# Editing a nanobody against 60S ribosomal protein L37

Our target is 60S ribosomal protein L37, from a viral metagenome.

Target sequence: MATHTKRRKSVTRGWRKQAPGKHQRTTMRKRCGKKCFLGAKGRFPICKKQTCKVDKRGVYAAFIRARQWGHSAIAKKAKKTLRKIRSMTQKRQ

Starting nanobody: QLQLVESGGGLVQAGGSMRLSCAASRNTTNYPMGWHRQAPGKQRELVAKIHGTETTSADSVKGRFTISRDNTKNTVYLQMNSLKVEDTAVYYCAAFSLDTAPDYWGQGTQVTVSS

Co-folded model of the target and the binder:
Amino acid sequence: MATHTKRRKSVTRGWRKQAPGKHQRTTMRKRCGKKCFLGAKGRFPICKKQTCKVDKRGVYAAFIRARQWGHSAIAKKAKKTLRKIRSMTQKRQ
Amino acid sequence: QLQLVESGGGLVQAGGSMRLSCAASRNTTNYPMGWHRQAPGKQRELVAKIHGTETTSADSVKGRFTISRDNTKNTVYLQMNSLKVEDTAVYYCAAFSLDTAPDYWGQGTQVTVSS
């Protein structure tokens, strides 16, 4: 089995380049509010940097890290968010 | 930028004790720190974590393993008591990155528990 990081296509590919840095998270907390962060204080960002748009790669990254570090509530939020994104995508098709 | 080096692993008999150390290249007081392990063929799992004064342990090691730290030495410890064969794994020290997606990981230290 691939770990969450094995060489098959990663569901988080490209997210590192799109994830907000420290200063960007501070600005995004003010502009976008809580919808872009699954944790307190700008932790577990899920929006593309410099936007208020949720990026599914960011939600997968948040899910993986939350599970890895035992943050069950955040992992649940991430899973719920992924289901919501899939539902929205199916409606538009 | 933050380097973590584990030490203290080796061979130990079941029922024995062992203490792992994780030396950090700089102060880690503000980082959530943790010990993870990976047995052959299994996924890496969180064993214990410390953030400020709060600690938690995985159910599989609760009551047997204790994480602690000494901020004056930039070192985090894992005290492992009542070791079982199923505790055999490579143990990794990790720091939860607040600024980037990748966390910081050491290279790991092997712990082998023999019956």

Every structure here is a model, and every verdict on binding is computed from it rather than measured.

## A101M

We begin with A101M in the binder's CDR3, and the candidate ranks far lower than the start. The alanine has no steady partner on the target. With methionine, the nanobody cannot be placed reliably, so we have no contacts to explain the drop.

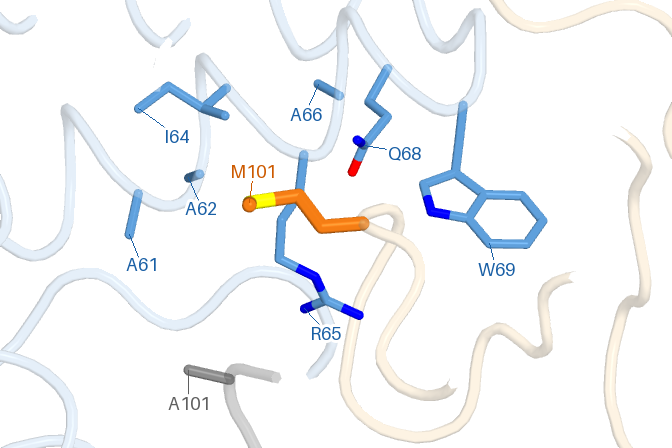
A101M laid onto the earlier pose near target A61, R65 and W69, with the old side chain gray, the new one orange and target residues blue. Only one of the repeated predictions is pictured each time, with dashes for its possible hydrogen bonds; the text follows the consensus of the predictions, so the two can differ.

## H51Y

H51Y, in CDR2, is predicted to bind far worse than the start. The histidine only grazes target R43, and tyrosine leaves the binding mode uncertain. Perhaps the larger ring does not fit, but so light a contact tells us little.

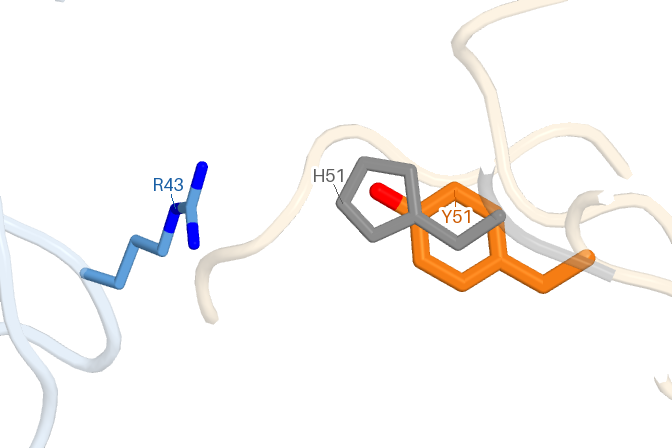
H51Y beside target R43.

## F96E/S97V/L98F/D99Y

Rewriting CDR3 with F96E/S97V/L98F/D99Y is predicted to destabilize the complex severely. In the starting binder, F96 lies against target F44, R65 and W69. The backbone of S97 hydrogen-bonds to target R65, and those of L98 and D99 to target R25, with which D99 also forms a salt bridge.

The candidate has no dependable pose. Burying a glutamate among aromatic rings could be costly, though we cannot single out one edit. We keep the start.

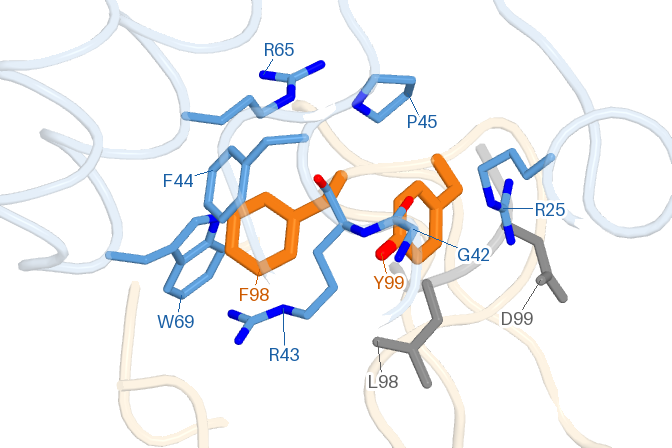
D99Y and L98F with target R25, R43 and F44.

## G34L/A95N/F96P/T100E

With G34L/A95N/F96P/T100E, expected affinity falls far below the start's. Binder G34 and A95 sit at the edge of target W69, while binder T100 has no lasting contact. No clear arrangement emerges afterward. Proline removes the F96 ring and constrains the backbone, which is one possible cause among several.

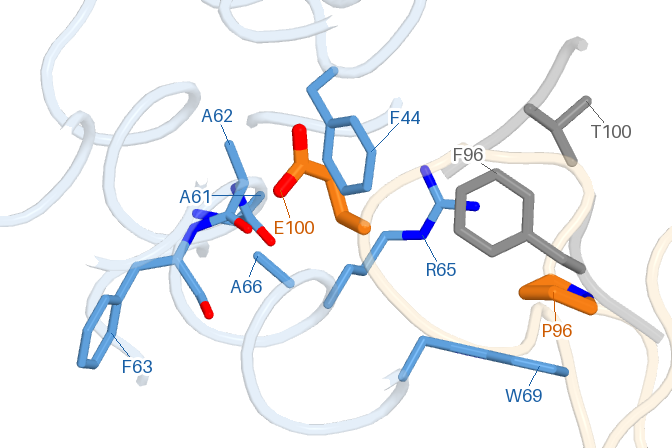
T100E and F96P laid onto the earlier pose, with target F44, R65 and W69.

## P32L/L98M/D99Y/A101M

Next comes P32L/L98M/D99Y/A101M, which is predicted to bind better and becomes the best design so far. The pose shifts. In CDR1, where proline only brushed target W69, L32 rests against both W69 and H71.

In CDR3, M98 trades the backbone bond to target R25 for packing against target R43 and F44, plus a backbone-to-backbone hydrogen bond with F44. Binder Y99 gives up the salt bridge, lies along target R25, G42 and R43, and hydrogen-bonds to R43. Binder M101 reaches target F44, P45, A61, A62 and R65. Hydrogen bonds from binder S97 to target R65 and binder D103 to target W69 disappear.

Broader nonpolar packing plausibly outweighs the lost polar bonds. Remember that A101M alone ranks far lower: what an edit does depends on its company.

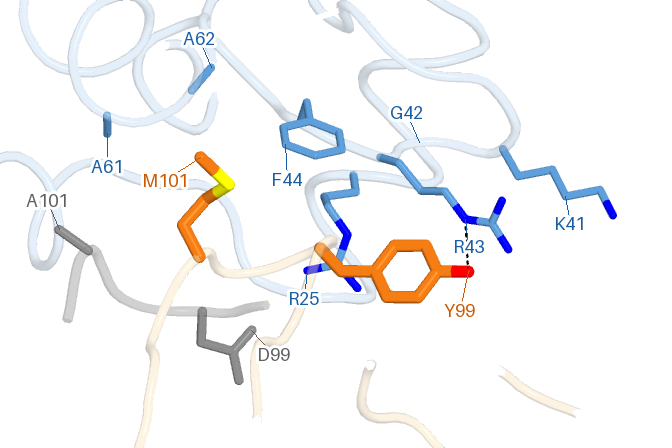
D99Y and A101M with target R25, R43, F44 and A61, the old binder laid onto the new pose.

## A94L

A94L ranks far below this new design. The binder's alanine already sits against target W69, and the leucine version finds no convincing placement. I infer that there is room for a methyl group here and little more.

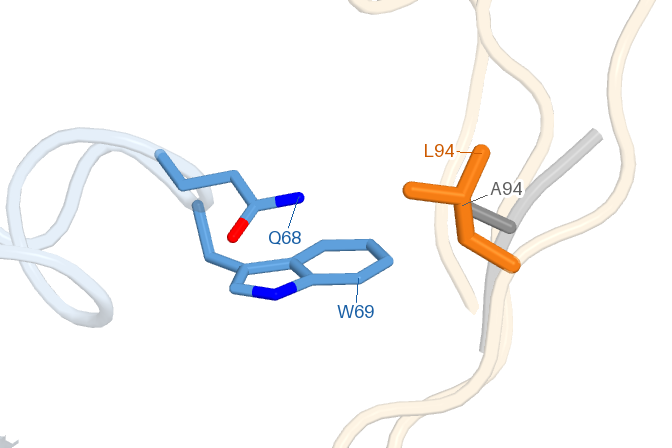
A94L beside target Q68 and W69.

## A95F

One position along, A95F is expected to reduce affinity sharply. Alanine makes only glancing contact with target W69, and with phenylalanine the complex is poorly defined. The ring may disturb the base of CDR3, but the contacts do not settle that.

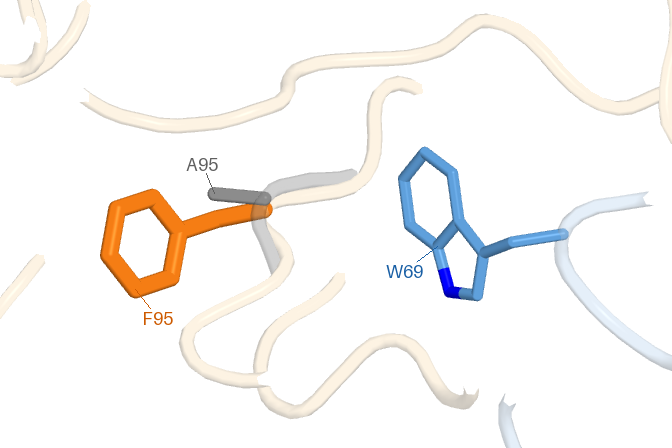
A95F laid onto the earlier pose beside target W69.

## A94Y/P102R

The pair A94Y/P102R is predicted to bind far worse, and it yields no trustworthy pose. Tyrosine may crowd target W69, as we suspect leucine does. Binder P102 lies just within reach of target R16, so an arginine there might also meet repulsion. Both edits are dropped.

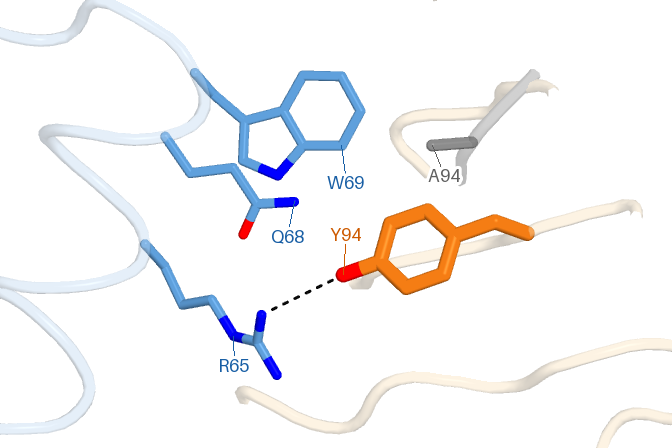
A94Y with target R65, Q68 and W69.

## F96A/M101Y

F96A/M101Y ranks lower than the best design so far. Alanine keeps the contact with target W69 but loses F44 and R65. Tyrosine meets target W15 and A61, abandoning most of the patch methionine covers. New hydrogen bonds, from the binder's T100 backbone to target R65 and from binder D103 to target W69, apparently do not repay the lost packing.

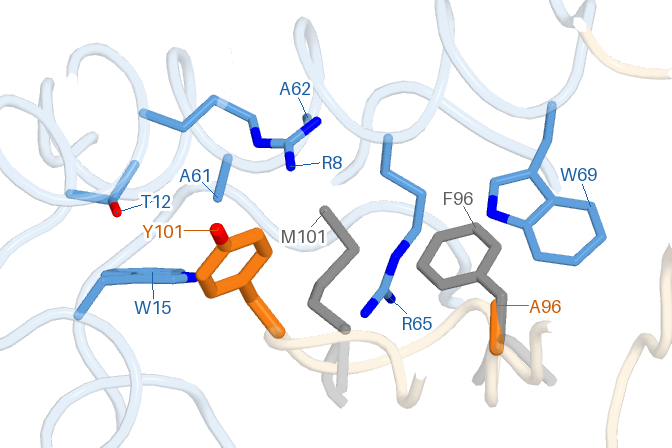
M101Y and F96A with target W15, A61, R65 and W69.

## H51D/T100L

For H51D/T100L, the prediction is a less stable complex, so neither edit stays. Aspartate turns a faint contact with target R43 into a salt bridge. Leucine skims target P20, where threonine skimmed A19 and R25. These contacts do not explain the decline, but notice that gaining a salt bridge guarantees nothing.

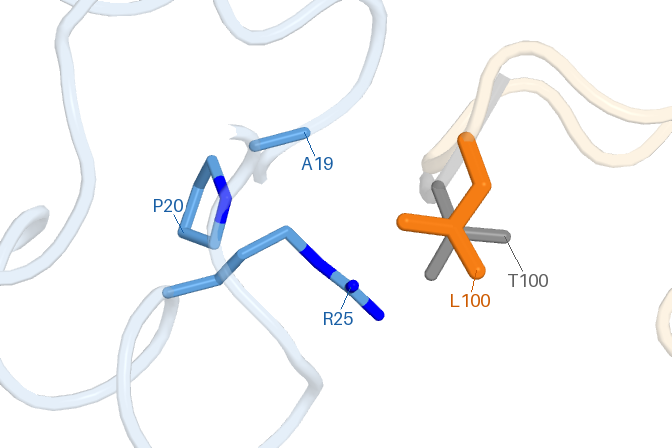
T100L near target A19, P20 and R25.

## L32W/K49R

L32W/K49R is predicted to destabilize the complex greatly. In the best design so far, L32 fits against target W69 and H71, and K49 in CDR2 hydrogen-bonds to the backbone of target W69. Both replacements are larger, so crowding is plausible, although the new pose is too uncertain to show it.

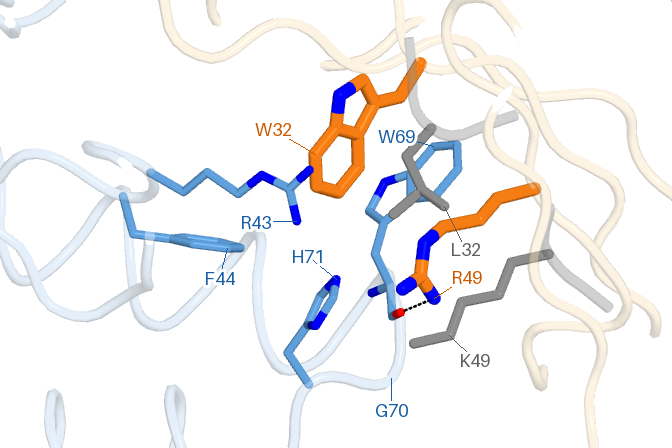
L32W and K49R with target W69, G70 and H71.

## G34L/F96Q

The candidate carrying G34L/F96Q ranks far lower, with no settled binding mode. Leucine adds bulk near target W69, and glutamine puts a polar amide where the phenyl ring met target F44, R65 and W69. Both candidates with G34L also alter binder F96, so we cannot separate the effects.

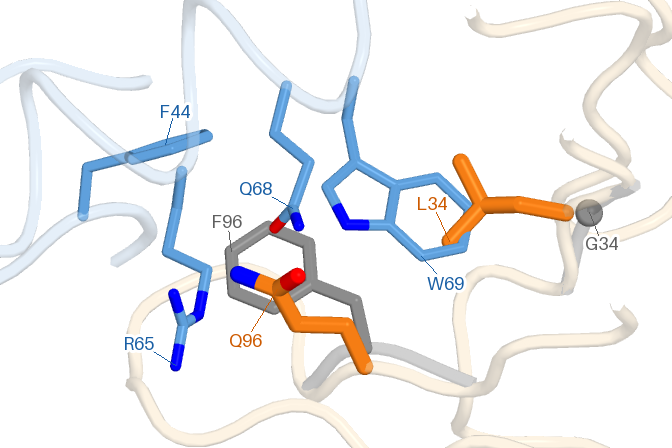
F96Q and G34L laid onto the earlier pose, with target F44, R65 and W69.

## D103V

D103V, in CDR3, is expected to enhance affinity, and we carry it forward. Aspartate forms a salt bridge with target R65. Valine gives that up, stays against R65 and also meets target W69, while binder M101 loses touch with target P45.

Here the credit belongs to a single edit. An arginine has a nonpolar stem as well as a charged tip, and beside a tryptophan, a small hydrophobic partner may suit it better than a carboxylate that must shed water.

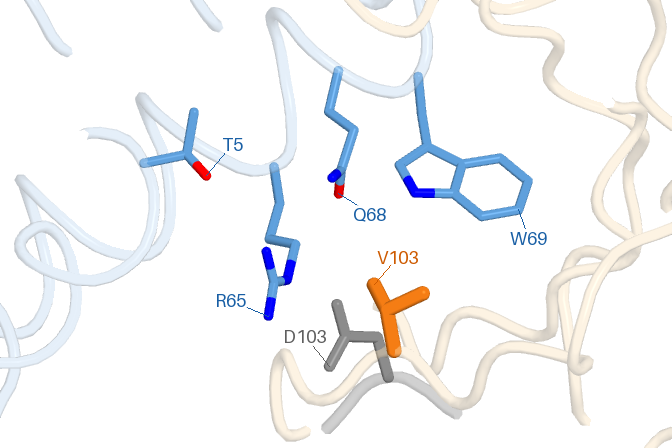
D103V with target R65, Q68 and W69.

## M98L/Y99D

M98L/Y99D restores two starting residues and is predicted to bind worse. Leucine still contacts target R43 and F44, but the backbone bond to F44 is gone. Aspartate regains its salt bridge and backbone bond with target R25, at the cost of tyrosine's contacts with target G42 and R43. Binder M101 recovers target P45 and loses A61.

A hold on this target loop seems to matter more than the charge pair. We keep M98 and Y99.

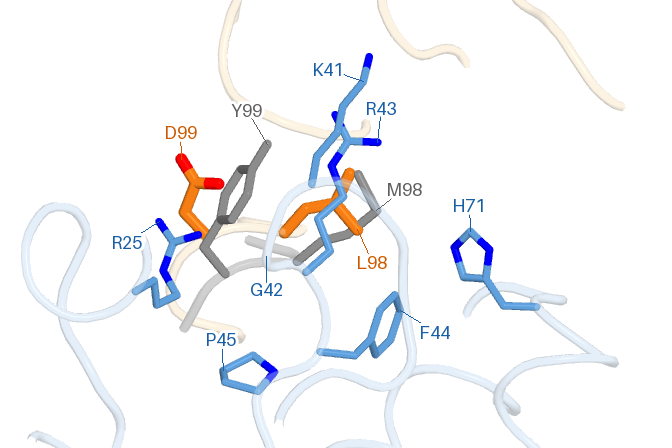
Y99D and M98L with target R25, G42, R43 and F44.

## S57Y

S57Y, in CDR2, leaves the ranking essentially unchanged. Neither side chain engages the target consistently, so the extra aromatic surface presumably has nothing to work on. The serine stays.

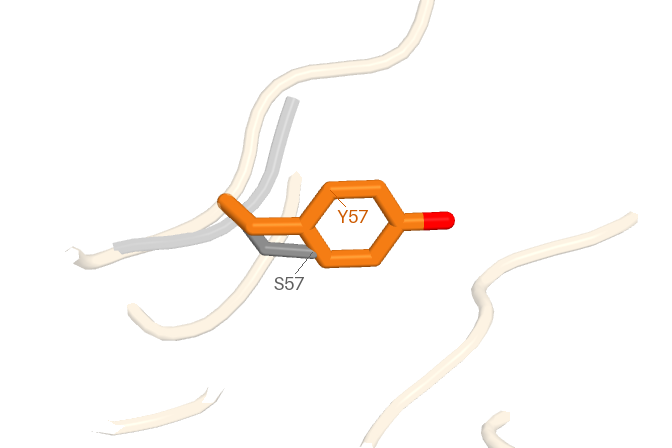
S57Y, with no target residue close enough to draw.

## F96L/P102D

F96L/P102D is predicted to stabilize the complex, and both edits are kept. Leucine loses target F44 but stays against R65 and W69. Aspartate forms a salt bridge with target R16, which proline scarcely reached.

Elsewhere, target H71 gains a hydrogen bond from binder K49 and packing from binder L32. Binder K49 and V103 stop packing against target W69, and binder Y99 loses its hydrogen bond to target R43. The new charge pair may drive the gain while leucine preserves enough nonpolar contact, but neither edit is tested alone.

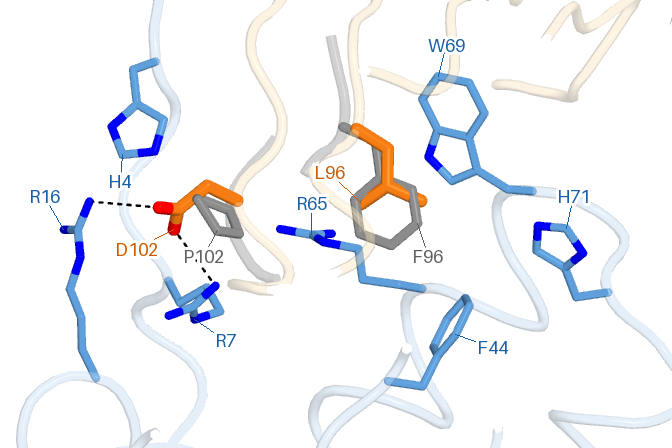
F96L and P102D with target R16, F44, R65 and W69.

## P32L/F96L/L98M/D99Y/A101M/P102D/D103V

Together, these edits give the best design overall, which ranks far higher than the start and has a confidently modeled interface.

Final sequence: QLQLVESGGGLVQAGGSMRLSCAASRNTTNYLMGWHRQAPGKQRELVAKIHGTETTSADSVKGRFTISRDNTKNTVYLQMNSLKVEDTAVYYCAALSMYTMDVYWGQGTQVTVSS

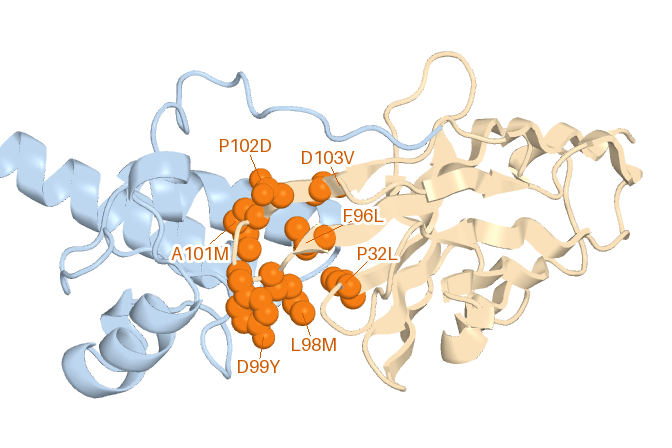
The whole final complex, with the target pale blue, the binder pale orange and side chains that differ from the start as orange spheres.

So what does this target want? The predictions favor a close, largely nonpolar fit around target W69, supplied by binder L32, A94 and L96 with framework H36 and L46. Binder K49 adds hydrogen bonds to the target's W69 backbone and H71.

Along CDR3, they favor methionine at 98 and tyrosine at 99 against the target's G42 to F44 loop. In that setting, a flexible methionine at 101 spans target F44 and the helix bearing A61, A62 and R65. An acidic residue at binder 102 pairs with target R16, and a small hydrophobic one at 103 sits against target R65.

The predictions argue against bulk at binder 94 and 95, and against tyrosine at 51. Less directly, because the edits come in groups, they disfavor enlarging 32, 34 or 49, and placing a polar residue, proline or alanine at 96. Although this surface is rich in arginine, they favor salt bridges only selectively: at target R25 and R65, the designs that rely on packing rank higher.